The binder covers a mostly helical surface of UPF0178 protein CTC_02403 from Clostridium tetani, where hydrophobic side chains lie among charged ones. It is a minibinder of 64 residues.

Target sequence: MRILVDADACPGKHMIEKAASENNVEVIMYCDINHRLESSYSEIKYVESGFQSVDMVIVNEVKKGDIVISQDYGLAALVLGKGAYAINPKGYIYDNDNIDRLLFERHMSGKIRRSGGKTFNPRKRMEEDDKRLYENLIFLIGKAKK

Starting binder: MRIFRRFLKKLFEYLRENPISREELIDSVEYALSLILRIPDKEEKINVLKELIRESKEVIKEKF

The two are predicted to dock like this:
């Protein structure tokens, strides 16, 4: 099993690599060819956006038991449907039983905000987010190896 | 893919049970379509798309 990262908008890469290296798990970081990533641990796969999108490449390459890291609910739904695990960069695990509700609620949230509903201010990444990501990755790695 | 069919079920239950405009129906269908188009398996994508079309026709018939 491997960890596949949608790396273009993924904070906490050092936590991902820490969890993976401690458990001898391969990491593949997918990013647009216009971005530069360097890593001593992870394999970097560049994706030419004019040919395929990063999410399309991840969905096509993901296998049952892999762990996918992404902020994209749609990508999460696709990889969960292939028997992979999915987690966002703040460490929240996507649930195969509830992802359909999350997709629906995302749509409703957008409509509420456009209709003058309560505005959510995005919060900066916090130390708690790094801890949660690391801990929950360790949990998922243990689950995926069994 | 059961996830996308469950999603469509929730979406169209909402659209049937609530007052909606034509614009709201169009926005919801566009959102669903954007998700469906990302499905890599051609047969599954077509089946889910057919379900989207069928459900949309029923809402139009019932509400408009």
């Amino acid at each position: 099993m491997r960890i596949l990262v949608d790396a273009d908008a993924c904070p906490g890469k050092h936590m991902i690599e820490k969890a993976a290296s401690e458990n001898n798990v391969e990491v593949i970081m997918y990013c647009d060819i216009n971005h530069r990533l360097e890593s001593s641990y992870s394999e970097i796969k560049y994706v030419e956006s004019g040919f395929q999108s990063v999410d399309m490449v991840i969905v096509n390459e993901v296998k049952k038991g892999d762990i996918v890291i992404s902020q994209d609910y749609g990508l999460a739904a696709l990889v969960l449907g292939k028997g992979a695990y999915a987690i966002n960069p703040k460490g929240y695990i996507y649930d195969n039983d509830n992802i359909d509700r999350l997709l629906f609620e995302r749509h409703m949230s957008g409509k509420i905000r456009r209709s003058g509903g309560k505005t959510f201010n995005p919060r900066k990444r916090m130390e708690e987010d790094d801890k949660r990501l690391y801990e929950n990755l360790i949990f998922l790695i243990g689950k995926a190896k069994k | 893919m059961r996830i996308f069919r469950r999603f469509l079920k929730k979406l169209f239950e909402y659209l049937r049970e609530n007052p909606i405009s034509r614009e709201e129906l169009i926005d919801s269908v566009e959102y669903a379509l954007s998700l469906i188009l990302r499905i890599p398996d051609k047969e599954e994508k077509i089946n889910v798309l057919k379900e989207l079309i069928r459900e949309s026709k029923e809402v139009i018939k019932e509400k408009f």

All structures and binding changes here come from computation, not from laboratory measurement. Each variant edits the parent, meaning the best binder so far, and is compared with it.

Problem: Assess whether K10R damages predicted binding to the target.

Solution: It doesn't; predicted binding improves. In helix 1, binder K10 forms a salt bridge with target D100 and lies against R101. Arginine keeps both and also reaches target F104, so its broad, flat tip probably adds packing without giving up charge. This variant becomes the parent.

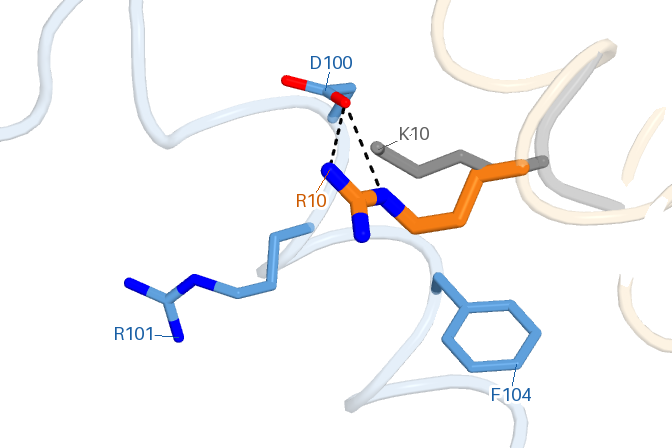
K10R beside target D100, R101 and F104, with the old side chain gray, the new one orange and target residues blue. The close-ups each come from a single predicted structure, whose polar contacts are dashed; only those that persist from model to model count as bonds in the text.

Problem: After R6K and R10Y, does modelled binding go down?

Solution: No, it stays about level in the model. In helix 1, binder K6 still touches target D100 but lacks arginine's salt bridge to it and hydrogen bond to the N96 backbone. Binder Y10 rests against target D100, R101 and F104 without a salt bridge. Contacts shift elsewhere, and gains such as binder F4 meeting target L103 may compensate. The parent stays.

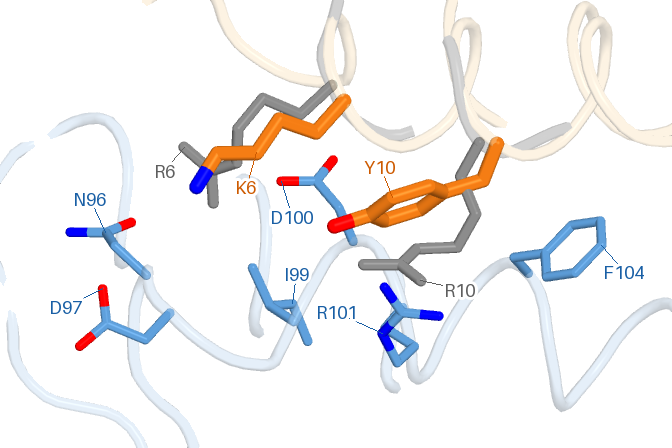
R6K and R10Y near target N96, D100, R101 and F104.

Problem: Could L11F with Y31N give the binder a tighter hold?

Solution: No, the predicted hold is far looser. In the parent, L11 in helix 1 touches target F104, while Y31 in helix 2 lies against target L103 and H107 and hydrogen-bonds to the L103 backbone. The variant cannot be placed reliably, so crowding by phenylalanine and loss of the tyrosine ring are only possible causes. Neither edit is kept.

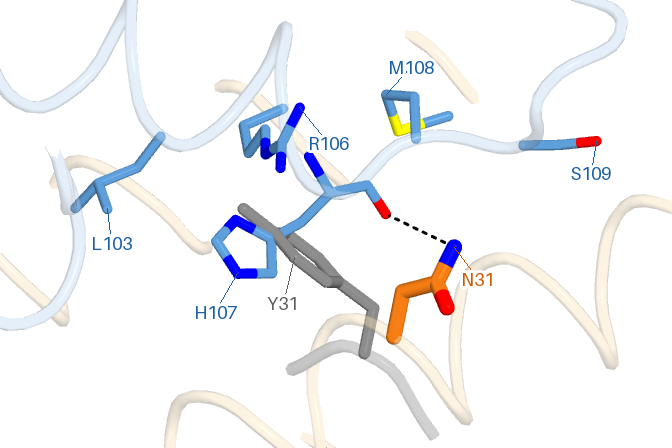
Y31N near target L103, R106 and H107.

Problem: Does P40I improve the binder's affinity for the target?

Solution: No, predicted affinity drops. Proline and isoleucine both touch target V59 from a binder loop, so the contacts don't explain it. Proline's rigidity may help shape the loop, and P40 stays.

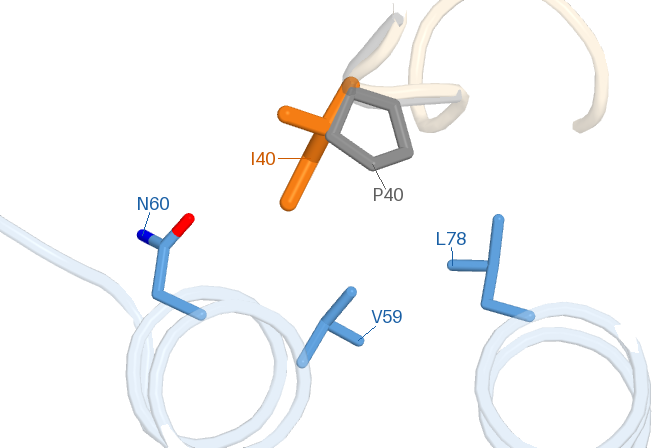
P40I near target V59, N60 and L78.

Problem: Assess whether R6K with E55R damages binding.

Solution: It doesn't; computed binding improves slightly. Here binder K6 keeps arginine's salt bridge to target D100 and hydrogen bond to the N96 backbone. Binder position 55, in helix 3, has no lasting target contact before or after. The contacts don't explain the gain, and both edits carry forward.

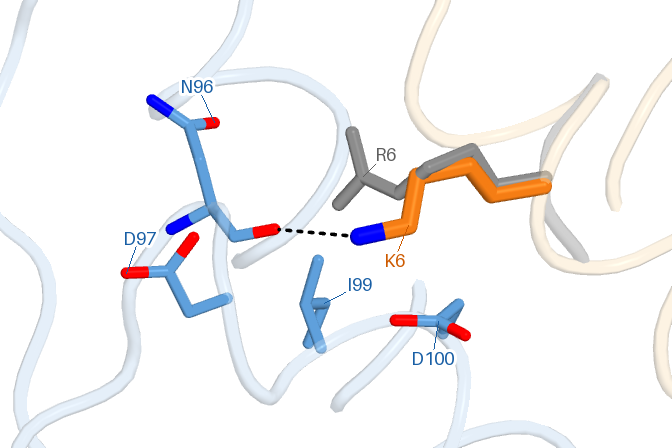
R6K near target N96, D97, I99 and D100.

Problem: Is binding expected to go down after S28A and P40M?

Solution: Yes, it is predicted to fall sharply. Binder S28, in helix 2, hydrogen-bonds to target H107, whereas alanine has no hydroxyl and only grazes it. Binder M40 touches target N60 as well as V59, and binder K6 loses its bond to target N96. The missing hydrogen bonds or the missing proline could be responsible. The parent stays.

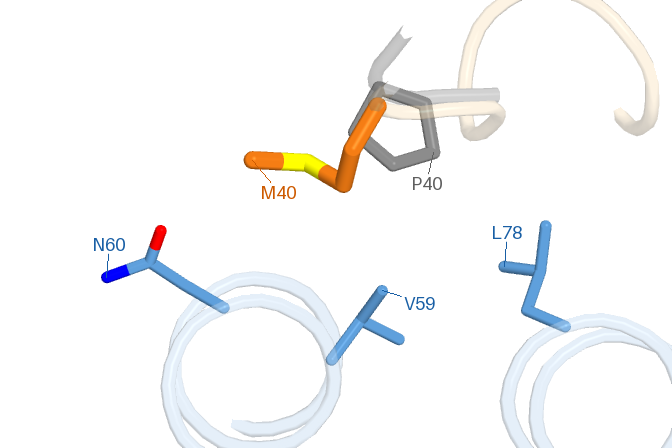
P40M near target V59, N60 and L78.

Problem: Could L11Y tighten the binder's hold?

Solution: No, the modelled hold is much looser, and L11 stays. Tyrosine keeps leucine's contact with target F104, reaches M108 and hydrogen-bonds to H107. Binder D27 also bonds to target H107, but binder S28 no longer does, and binder Y31 and E24 lose their packing against target L103 and K111, respectively. The larger side chain seems to gain contacts at its neighbors' expense.

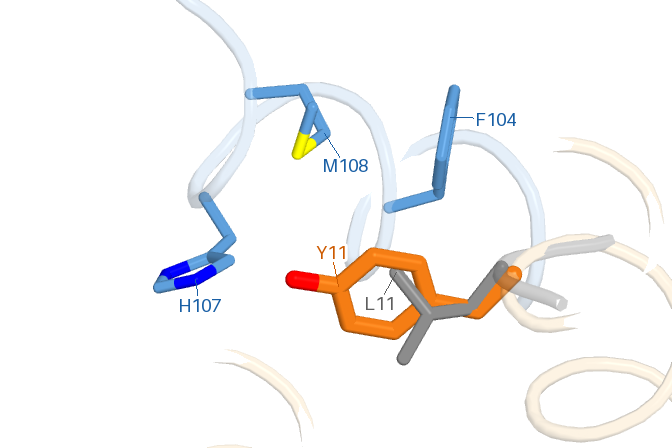
L11Y beside target F104, H107 and M108.

Problem: Does R10Y alone improve affinity?

Solution: No, predicted affinity drops steeply, and no reliable bound arrangement emerges. Tyrosine cannot replace binder R10's salt bridge to target D100. That is at most a partial explanation, since the earlier Y10 variant holds level with its own parent and differs from this one only in having E55. R10 stays.

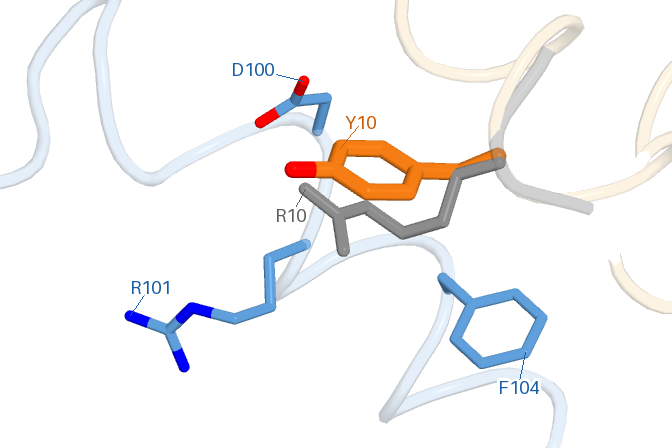
R10Y near target D100, R101 and F104.

Problem: Assess whether K6R with R10K damages binding.

Solution: It does; predicted binding suffers. Both binder positions keep their salt bridges to target D100, but K10 falls short of target F104. Elsewhere, binder I3 leaves target L80 and binder I39 meets target L78. The result fits the earlier advantage of arginine at position 10, though this pair doesn't isolate it. Neither edit is kept.

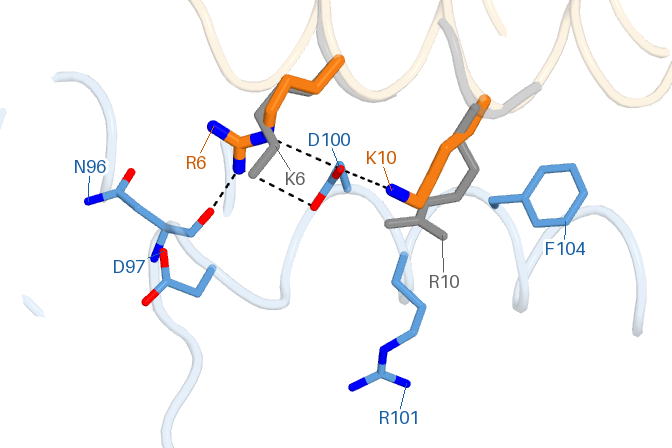
K6R and R10K near target N96, D100, R101 and F104.

Problem: With K6Y and S28Q, does binding go down?

Solution: Yes, computed binding goes far down. Binder Y6 touches target D100 and R101, with a backbone hydrogen bond to D100, but loses lysine's salt bridge and its bond to target N96. Binder Q28 still hydrogen-bonds to target H107 without serine's close packing, and binder I3 shifts from target L80 and I99 toward L78. Lost charge or added bulk may disturb the fit. The parent stays.

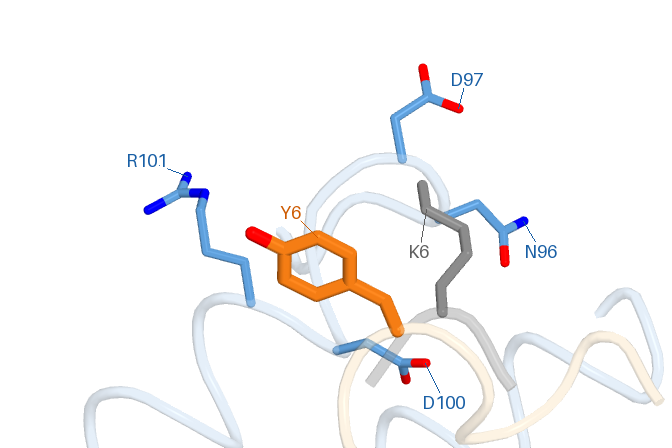
K6Y near target N96, D97, D100 and R101.

Problem: Could K6R with F7L give a tighter hold?

Solution: No, the predicted hold stays similar. Binder R6 makes the same contacts as lysine. In helix 1, L7 loses phenylalanine's contact with target D100 but still meets L103 and F104, suggesting that a smaller hydrophobic side chain can serve here. The parent is unchanged.

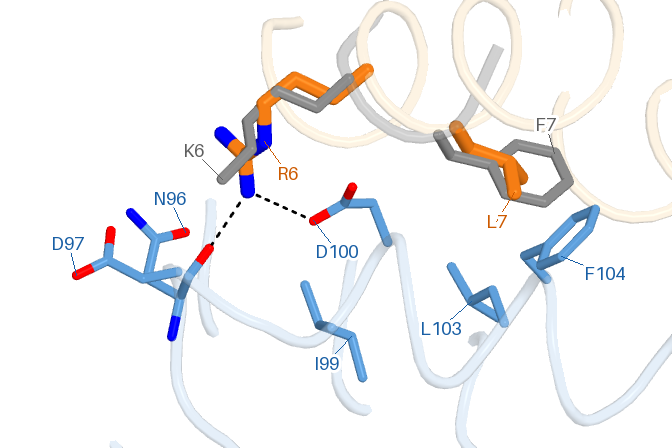
K6R and F7L near target N96, D100, L103 and F104.

Problem: Do I3K and R10Q together improve affinity?

Solution: No, modelled affinity drops greatly, and the binder's placement becomes uncertain. The parent's I3, in helix 1, sits among target A77, L80 and I99, a nonpolar patch likely to disfavor lysine. Glutamine also lacks the charge that pairs binder R10 with target D100. Either edit could be responsible, and neither is kept.

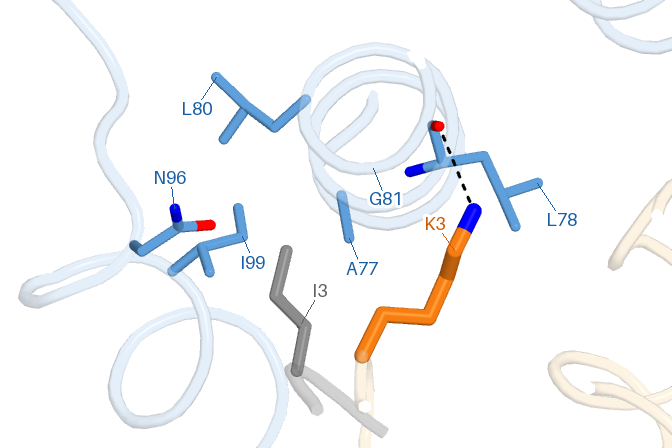
I3K near target A77, L80 and I99.

Problem: Assess whether L25F with I46E damages binding.

Solution: It doesn't; predicted binding is about stable. Binder positions 25, in helix 2, and 46, in helix 3, make no persistent target contact before or after, which may explain the tolerance. Binder M1 gains contact with target L78, while binder E24 loses a salt bridge to target K111. The parent stays.

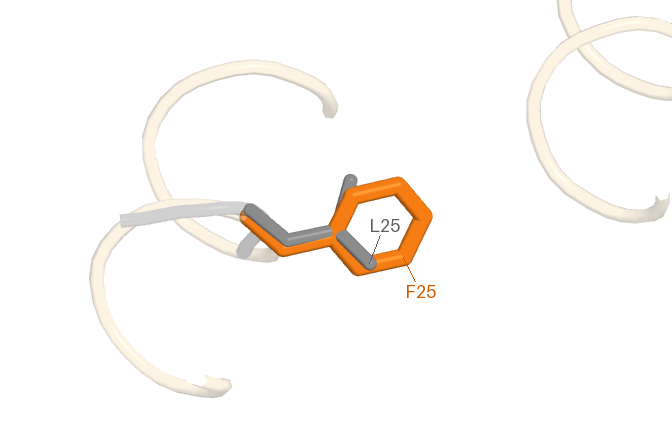
L25F, with no target residue near enough to draw.

Problem: After E13G and L25F, does binding go down?

Solution: No, predicted binding goes up instead, and both edits are kept. Neither binder position 13, in helix 1, nor position 25 steadily touches the target in either form, so the contacts offer no explanation. Neither edit is tested alone, so the credit belongs to the pair.

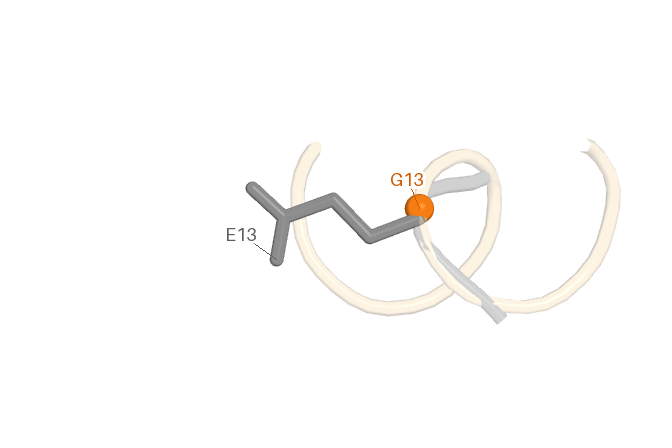
E13G, with no target residue near enough to draw.

The best design overall carries R6K, R10 in place of K10, E13G, L25F and E55R. Its predicted binding is far better than the starting binder's, and its interface is modelled with moderate confidence.

Final binder: MRIFRKFLKRLFGYLRENPISREEFIDSVEYALSLILRIPDKEEKINVLKELIRRSKEVIKEKF

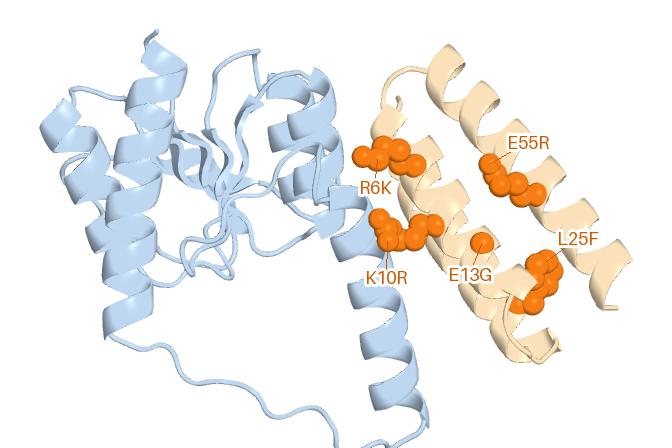
The final complex, with the target pale blue, the binder pale orange and side chains that differ from the start as orange spheres.

The predictions favor positive side chains at binder positions 6 and 10, beside target D100: lysine or arginine at 6, and at 10 arginine, which also reaches target F104. They favor hydrophobic packing along helix 1, with I3 against target L80 and I99, phenylalanine or leucine at 7 against target L103 and F104, and leucine at 11. The preferred models also keep a small hydrogen-bonding S28 at target H107, an aromatic Y31 at target L103, a positive R38 at target D55 and D72 (never edited), and proline at 40.

The predictions disfavor tyrosine at binder position 11 and isoleucine at 40, and make tyrosine at 10 risky. Less certainly, because the edits come in pairs, they warn against charge at 3, aromatic rings at 6 or 11, and replacing binder S28 or Y31.